Changing an antibody Fv against ribosomal protein bS16

The surface this antibody covers lies toward the C-terminal end of small ribosomal subunit protein bS16 from Blochmanniella pennsylvanica. It consists of two helical stretches, the loop between them and the chain's tail, and it mixes tyrosines and leucines with charged side chains. The structures and outcomes below are all computational predictions, not experimental measurements.

Target: MVRIRLARGGHKKTPFYHIVITDSRSARDGRFIERVGFFSPIKFSNRTGLGLRVNLERVKYWLYKGASPSDRVLKLIKNL

Starting Fv: VH: QVQLQQSGPELVKPGASVKISCKASGYTFTKYTMSWVKQRPGEGPEWIGRIMPKDGDTSSTGKFKDKATLTADKSSNTAYIHLSSLTSEDSAVYFCARDDFLGFIEYWGQGTTLTVSS VL: DIQMTQSPASLSASVGEAVTITCRLSENAKFLLAWYQQKQGKSPQLLVYREDILKEGVPSRFSGSGSGTQFSLKINSLQPEDFGTYYCQHRYGTLTTFGGGTKLEIK

The two are predicted to dock like this:
């Protein structure tokens, strides 16, 4: 099953997430099919407009192909 | 502005085939998938499948895999459903419907009544 | 394969009453649930999407609620134009599924 989820990146002290497309069988290996954006919780909470980037065209493509977004991803894109 | 205009009613004999069209206007045809939905009298809607006009890729339920073929013509902004080997069970109203990216449907065609009668 | 059970199948109510229609799924909806109204002879009309968001122009007497596997559409203070059939809809993978419907009739 293809999924859309957050993958932890960045430094331990400054959490940063890639928004990635993964195959469920390879999710444990940290491999992903495509990176479609990023999410910085700190920058997002500061309302700077810099904490979230989503390549909406690629996310829409994968959703049309039946990718399953995680609850966290859905919260980020719910009102797009 | 967004409009989905379907072809008119069809009366056909068992064993025949039919092609129903859905002409889209008011939006970029290749940016949204198009679903097709069957509804028999007194029954709820039954999703047949969807097509991605940008690349022609389709998804459908197993029930309709050998019954319905979905195509799209990007040059005319028209989606088609081809129904083969018609029986009385295929008599229904058929809707085209534009999916949003999460699969919700705000825009529906007016429906096309198919009657399969000997 | 997600099984959807919509209840009740039919419901009679008077103008001014409140009603609740439910949709139960075999798996978590993950915000991919919607509600539709269909009048006889017409195509379905979207009322609620992403579980609880009213489509623009839908009266505030409609509300969606629920989480996980159980969802409800509530209609407060029924109006004459609210009678018809209501469907839930869910997407799972590449597949879309509609509930069996609830016919809402005037009492």
């Amino acid at each position: 099953m293809v999924r859309i989820r957050l993958a932890r990146g960045g430094h331990k002290k400054t959490p940063f997430y890639h928004i990635v497309i993964t195959d469920s069988r390879s999710a444990r290996d940290g491999r992903f099919i495509e990176r479609v954006g990023f999410f910085s919780p700190i920058k997002f909470s500061n309302r700077t407009g810099l904490g979230l980037r989503v390549n909406l065209e690629r996310v829409k493509y994968w959703l049309y192909k039946g990718a399953s977004p995680s609850d966290r991803v859905l919260k980020l894109i719910k009102n797009l | 502005q967004v409009q989905l205009q379907q072809s008119g009613p069809e009366l056909v004999k068992p064993g025949a085939s039919v092609k129903i069209s859905c002409k889209a206007s008011g939006y970029t045809f290749t940016k949204y998938t198009m679903s097709w939905v069957k509804q028999r009298p007194g029954e709820g809607p039954e999703w047949i499948g969807r097509i991605m006009p940008k690349d022609g890729d389709t998804s459908s339920t197993g029930k309709f895999k050998d019954k319905a073929t979905l195509t799209a013509d990007k040059s005319s902004n028209t989606a088609y459903i081809h129904l083969s080997s018609l029986t009385s069970e295929d008599s229904a109203v058929y809707f085209c419907a534009r999916d949003d990216f999460l699969g919700f449907i705000e825009y529906w065609g007016q429906g096309t009544t198919l009657t399969v009668s000997s | 394969d997600i099984q959807m059970t919509q209840s009740p199948a039919s419901l009679s109510a008077s103008v001014g009453e409140a009603v609740t229609i439910t949709c139960r799924l075999s798996e978590n909806a993950k915000f991919l649930l919607a509600w539709y109204q269909q009048k006889q002879g017409k195509s379905p009309q979207l009322l609620v999407y992403r579980e609880d968001i009213l489509k623009e122009g839908v009266p505030s007497r409609f509300s969606g609620s629920g989480s996980g596997t159980q969802f409800s559409l509530k209609i407060n203070s029924l109006q004459p134009e609210d009678f018809g059939t209501y469907y839930c809809q869910h997407r799972y993978g590449t597949l879309t599924t509609f509930g069996g419907g609830t016919k809402l009739e005037i009492k």

Numbering runs sequentially along each chain, not by an antibody scheme. Antibody residues are marked heavy-chain or light-chain. Each mutant is built on the incumbent, meaning the best design so far, and compared with it.

At the start, heavy-chain T33, M52 and F101 gather around target Y64, while heavy-chain D55 and D57 form salt bridges with target K65. Light-chain F31 rests on target L74, and light-chain R50 and R91 hydrogen-bond to the target's backbone.

1. With heavy-chain D100I+F101L and light-chain F31M, the Fv will likely bind far worse. Heavy-chain F101 in CDR-H3 lies against target K60, L63 and Y64, and its neighbour D100 only grazes Y64. The mutant has no reliable pose, so its contacts are unknown. It gives up contacting aromatic rings on both chains, and leucine and methionine may be poor substitutes for those flat faces.

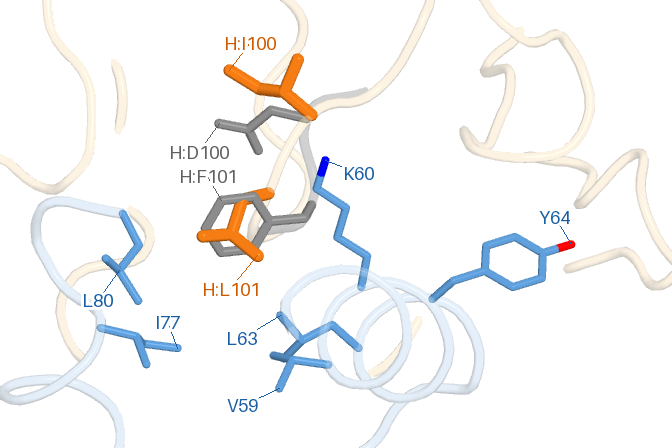
Heavy-chain F101L and D100I near target K60, L63 and Y64, with old side chains gray, new ones orange and target residues blue. Here and below, any dashes link polar atoms that lie close in one sampled model; the text counts only contacts that most of the models share.

2. Heavy-chain D55T+L102Y with light-chain F31L is predicted to underperform the incumbent badly. Threonine cannot reproduce the salt bridge from heavy-chain D55 to target K65, tyrosine adds bulk where heavy-chain L102 brushes target L63, and the light-chain ring on target L74 is gone. The model cannot place this mutant convincingly, and any of these could be responsible.

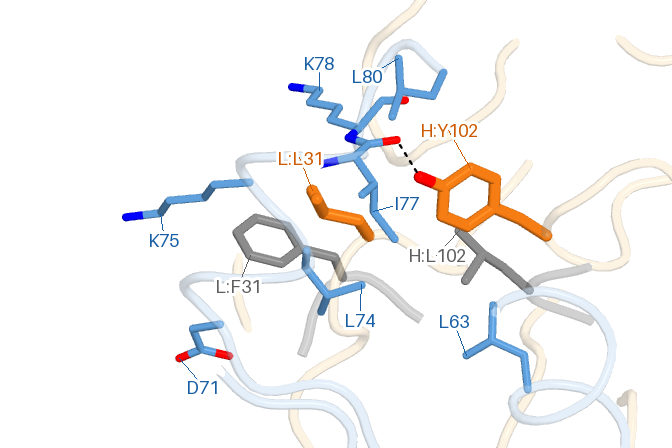
Heavy-chain L102Y and light-chain F31L near target L63, L74 and K78.

3. Under heavy-chain M52L and light-chain K30G+L95P, predicted binding drops sharply. Heavy-chain M52 in CDR-H2 lies across target Y64 and K65, where a branched leucine may fit differently. Light-chain K30 skims target D71 and L74, while light-chain L95 has no lasting contact. No clear binding mode emerges; glycine and proline could both be disturbing loop shape.

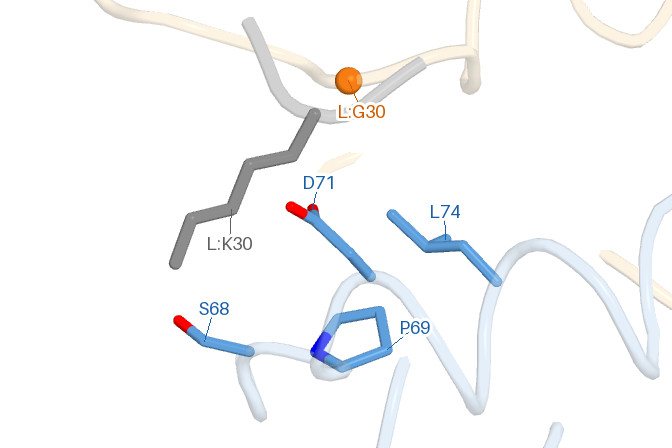
Light-chain K30G beside target S68, P69, D71 and L74.

4. Light-chain K30Y+R91Y+Y92F is expected to be a much weaker binder. In the incumbent, light-chain R91 in CDR-L3 hydrogen-bonds to the backbone of target L63, and light-chain Y92 makes no consistent contact. Two flexible, positive side chains become rigid rings, which may suit this partly polar surface poorly, though the pose is too uncertain to tell.

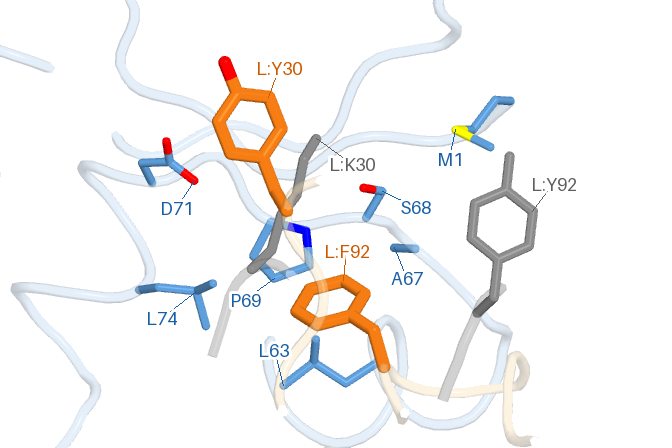
Light-chain K30Y and Y92F, overlaid on the earlier design's pose, near target P69, D71 and L74.

5. Relative to the incumbent, heavy-chain Y32L+D99H with light-chain R91G probably binds far worse. Both heavy-chain positions sit at the fringe of target Y64, and glycine leaves light-chain 91 with no side chain to reach the backbone of target L63. Without a trustworthy complex, I can't separate these effects.

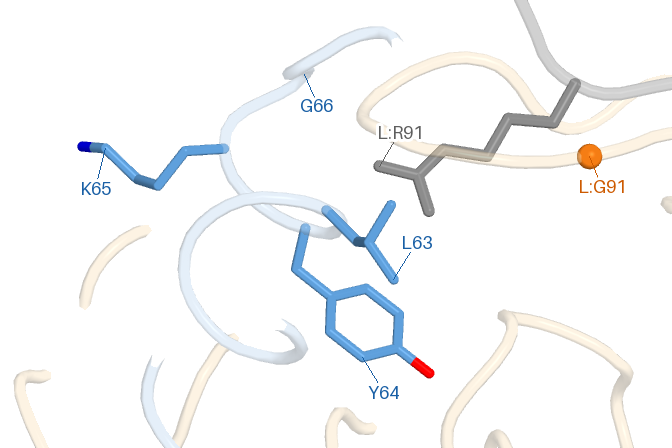
Light-chain R91G next to target L63, Y64, K65 and G66.

6. Give the Fv heavy-chain D55I and light-chain D52E+R91Y, and it will likely bind much less well. Isoleucine removes a charge facing target K65, and light-chain D52, in marginal contact with target K78, gets longer. Again the model settles on no pose. Every mutant replacing light-chain R91 has lost, but always with other changes alongside.

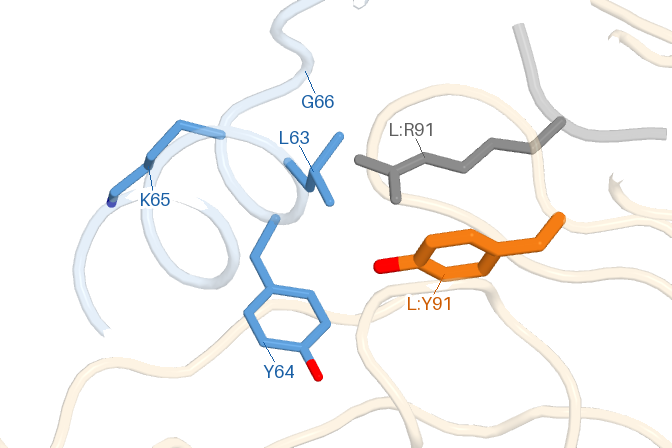
Light-chain R91Y beside target L63 through G66.

7. Heavy-chain Y32M+D55N+D100L falls far short of the incumbent in the prediction. Asparagine keeps the shape of heavy-chain D55 but not its charge, and the other changes put hydrophobic chains at the edge of target Y64. Removing two acids near a lysine-bearing helix could weaken attraction, though no dependable structure backs that up.

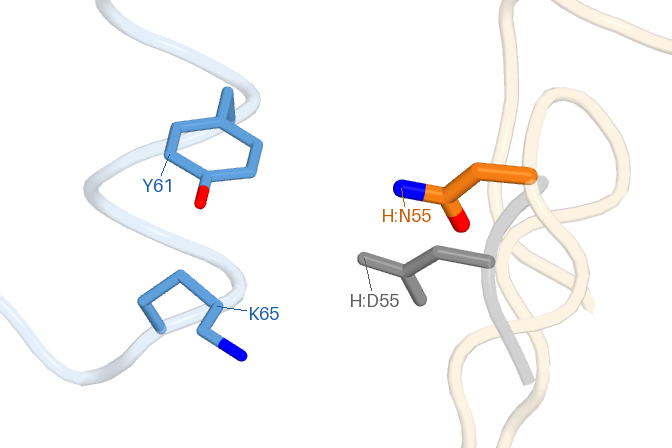
Heavy-chain D55N near target Y61 and K65.

8. With heavy-chain T33V+D100R and light-chain T94R, modelled binding falls steeply. Valine preserves the branching of heavy-chain T33 against target Y64 but loses its hydroxyl. Light-chain T94 lightly touches target K65 and G66. The mutant's placement is unresolved, but two new arginines near an already positive surface may well be repelled.

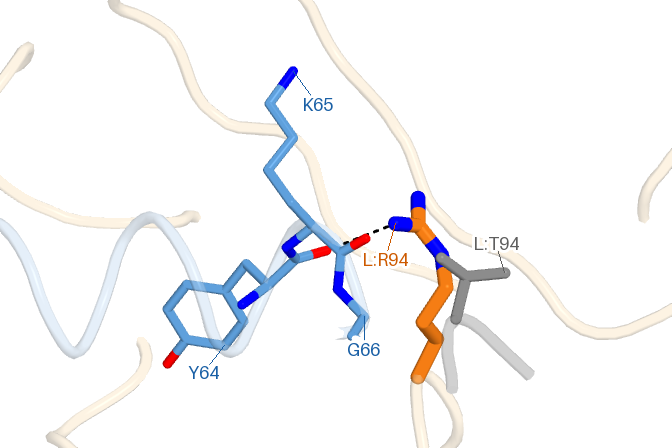
Light-chain T94R near target Y64, K65 and G66.

9. Heavy-chain F101D with light-chain K30L+Y92F comes out as a far weaker predicted binder, with no credible pose. Aspartate puts a small, charged group where the heavy-chain ring covered target L63 and Y64. Burying a carboxylate there would be costly, although the light-chain changes may also contribute.

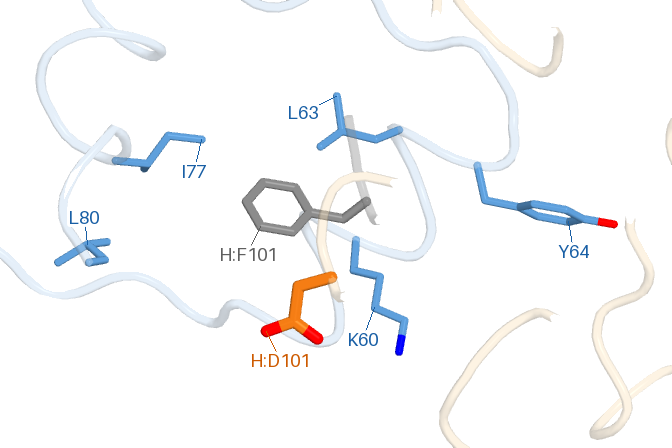
Heavy-chain F101D among target K60, L63, Y64 and I77.

10. Against the incumbent, light-chain K30F+R50E+I53Y probably binds much worse. Light-chain R50 in CDR-L2 lies along target K78 and hydrogen-bonds to its backbone, with light-chain I53 just touching K78 and N79. Glutamate might seem a natural partner for lysine, but it cannot donate a hydrogen bond to a backbone carbonyl. That explanation is tentative, since the model finds no firm arrangement.

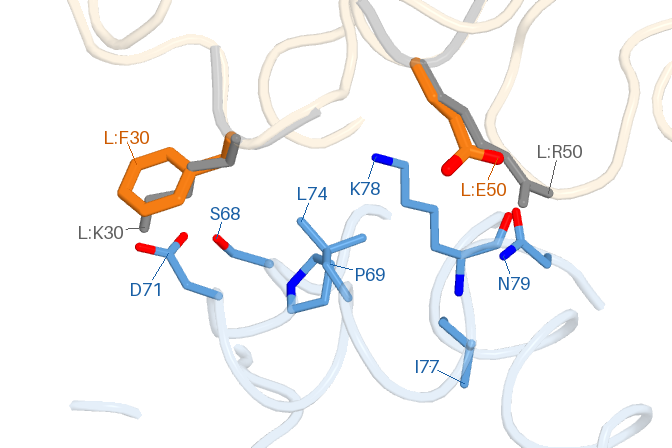
Light-chain K30F and R50E, overlaid on the earlier design's pose, near target D71, L74 and K78.

11. If the Fv gets heavy-chain K31S+T33A+F101Y, it will likely bind far better. Heavy-chain Y101 keeps the old ring's contacts with target K60, L63 and Y64 and also reaches L56. Heavy-chain A33 still packs against target Y64, and heavy-chain A33, D99 and Y101 gain backbone hydrogen bonds to it. Heavy-chain S31 remains peripheral.

Elsewhere, heavy-chain L102 meets target K78 and light-chain T94 meets target K65. The heavy-chain D55 salt bridge disappears, so it is evidently dispensable here. The smaller alanine may let target Y64 settle closer, but no change is isolated. All three carry forward in the new incumbent.

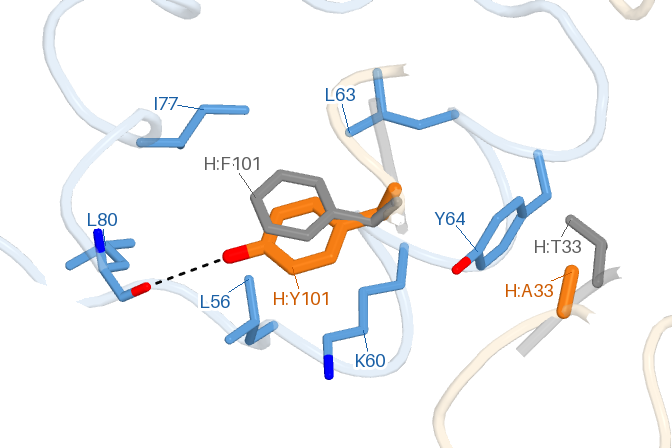
Heavy-chain F101Y and T33A around target L56, K60, L63 and Y64.

12. Heavy-chain G103V+F104G with light-chain E51A is predicted to outperform the incumbent by a wide margin. None of these positions holds a steady target contact before or after, yet the pose shifts. Heavy-chain D100 now packs against target K60 and forms a salt bridge with it, and heavy-chain D99 adds a hydrogen bond to target Y64.

The backbone bond from heavy-chain A33 goes, as do heavy-chain Y101's contact with target L56 and heavy-chain L102's with target K78. My inference is that relocating the glycine and removing a bulky ring reshapes CDR-H3 to present its acids better, though the light-chain change could matter too. This mutant becomes the incumbent.

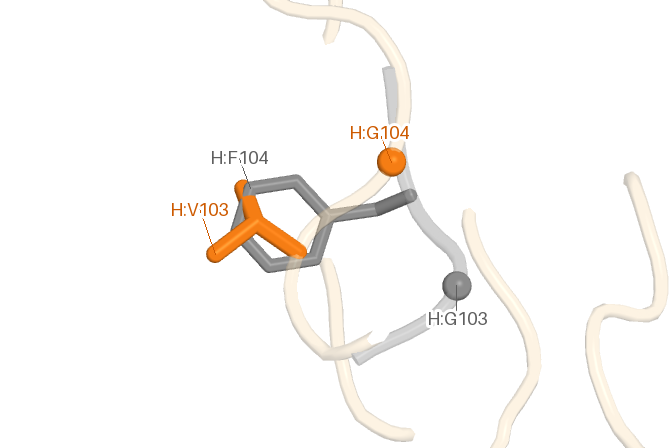
Heavy-chain G103V and F104G, with the old binder overlaid on the new pose and no target residue close enough to draw.

13. With heavy-chain D100P+Y101F and light-chain R50K, expected binding goes down heavily. Proline removes the acid paired with target K60 and constrains the loop. In the incumbent, light-chain R50 hydrogen-bonds to the backbone of target I77, K78 and L80, a spread that lysine's single amino group would struggle to match. The model offers no reliable pose to confirm either explanation.

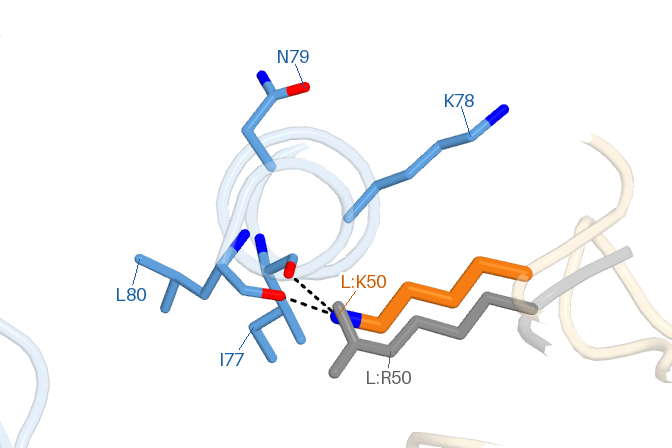
Light-chain R50K beside target I77, K78, N79 and L80.

14. Heavy-chain Y101F+V103I with light-chain K30G is modelled as a much weaker binder. Heavy-chain F101 retains target L63 and Y64, including the backbone bond, but loses K60. Heavy-chain 103 stays out of contact. Glycine erases light-chain K30's salt bridge to target D71 and its packing on L74, and light-chain Y92 leaves target P69. A new contact between heavy-chain M52 and target K65 does not compensate. The loosened light-chain grip is a plausible cause, as is the missing tyrosine hydroxyl.

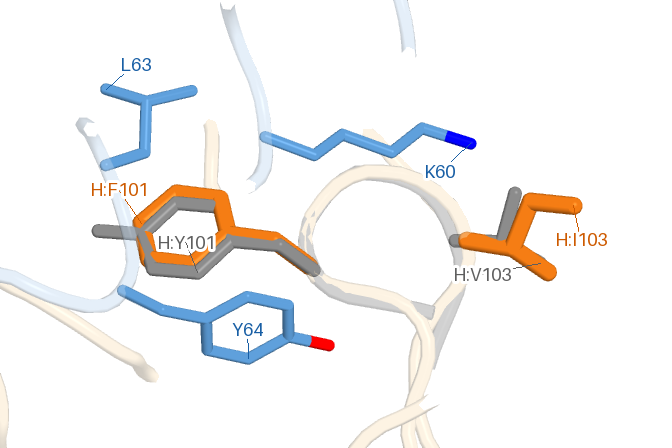
Heavy-chain Y101F and V103I, shown with target K60, L63 and Y64.

15. Compared with the incumbent, heavy-chain D99W+L102R with light-chain F31L probably binds far worse. Tryptophan replaces a small acid that hydrogen-bonds to target Y64, arginine brings positive charge to where heavy-chain L102 touches target K60, and light-chain F31's ring is taken off target L74 and K78. Crowding and repulsion are reasonable guesses, but the complex is too uncertain to inspect.

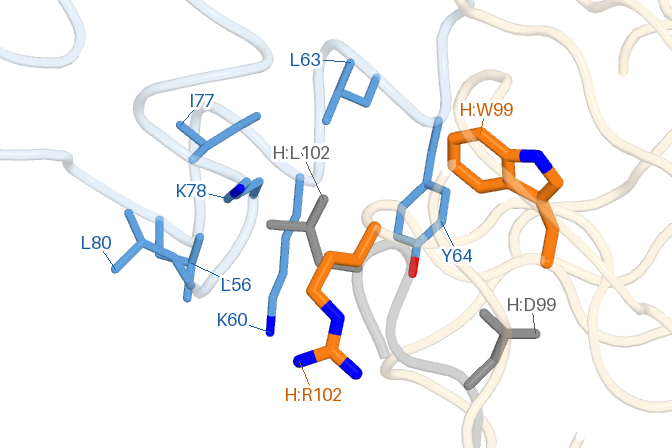
Heavy-chain L102R and D99W near target K60, L63 and Y64.

16. Given heavy-chain A33S+K54I+V103I, the Fv will likely bind about the same. Heavy-chain S33 keeps the packing on target Y64 and adds a hydrogen bond. Heavy-chain 54 trades a salt bridge with target E57 for hydrophobic contact with Y61, while heavy-chain I103 has no steady partner. Heavy-chain S31 picks up a hydrogen bond to target E57, and heavy-chain M52 contacts target K65. Gains and losses appear to cancel, and the incumbent stays.

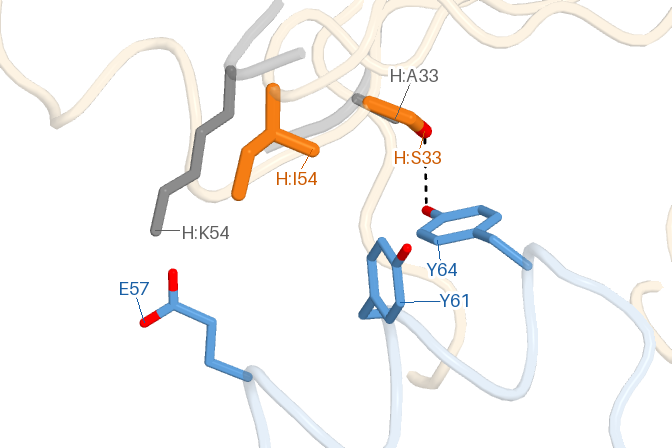
Heavy-chain A33S and K54I near target E57, Y61 and Y64.

17. Heavy-chain R50L+Y101R with light-chain F31Y is predicted to trail the incumbent by a long way. Heavy-chain L50 loses the arginine's packing on target Y64 and its bond to that residue's backbone. Heavy-chain R101 still touches target L63 and Y64 but loses K60 and the backbone bond, and heavy-chain D99 loses a bond to Y64.

Light-chain Y31 keeps target L74 and trades K78 for L63 and P69, while light-chain K30 lets go of target D71 and L74. Heavy-chain A33, M52 and L102 gain contacts, but apparently too little to offset the weakened hold around target Y64 and D71.

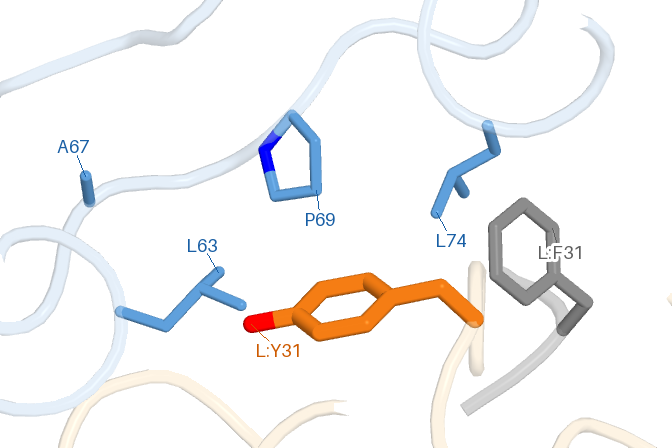
Light-chain F31Y, with the old binder overlaid on the new pose, near target L63, P69 and L74.

The best design overall is mutant 12, carrying heavy-chain K31S+T33A+F101Y+G103V+F104G and light-chain E51A. It is predicted to bind far better than the starting Fv, and its interface is modelled with confidence.

Final Fv: VH: QVQLQQSGPELVKPGASVKISCKASGYTFTSYAMSWVKQRPGEGPEWIGRIMPKDGDTSSTGKFKDKATLTADKSSNTAYIHLSSLTSEDSAVYFCARDDYLVGIEYWGQGTTLTVSS VL: DIQMTQSPASLSASVGEAVTITCRLSENAKFLLAWYQQKQGKSPQLLVYRADILKEGVPSRFSGSGSGTQFSLKINSLQPEDFGTYYCQHRYGTLTTFGGGTKLEIK

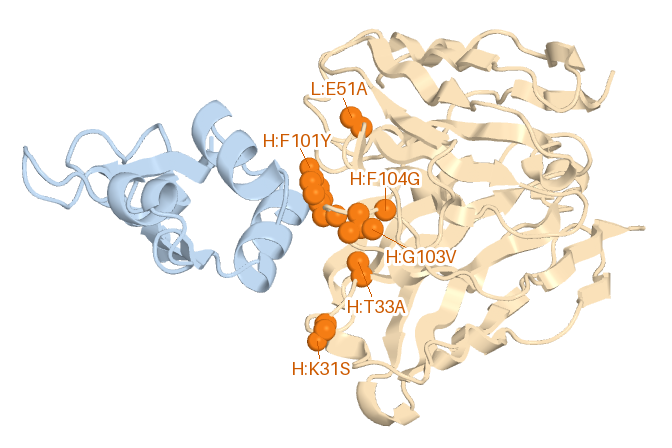
The whole final complex, with the target pale blue, the binder pale orange and side chains that differ from the start as orange spheres.

So what does this target want? The predictions favor surrounding target Y64 with a small residue at heavy-chain 33 (alanine or serine), heavy-chain R50 and M52 for packing, heavy-chain D99 for hydrogen bonding, and a tyrosine at heavy-chain 101 that also covers target K60 and L63. Behind these, the best design has heavy-chain V103 and G104, which may help through loop shape.

They also favor matched charges: heavy-chain D100 with target K60, heavy-chain D57 with target K65, light-chain D52 with target K78, and light-chain K30 with target D71. Heavy-chain 54 looks more flexible, with either lysine facing target E57 or isoleucine against Y61. On the target's last helix and tail, the preferred partners are light-chain F31 on L74 and light-chain R50 along the backbone.

The predictions argue against stripping the aromatic rings from heavy-chain 101 and light-chain 31, replacing light-chain K30 or either chain's R50, and putting positive charge or bulk in place of the CDR-H3 acids. Since every mutant combines changes, these preferences are inferences from groups of changes rather than single-residue tests.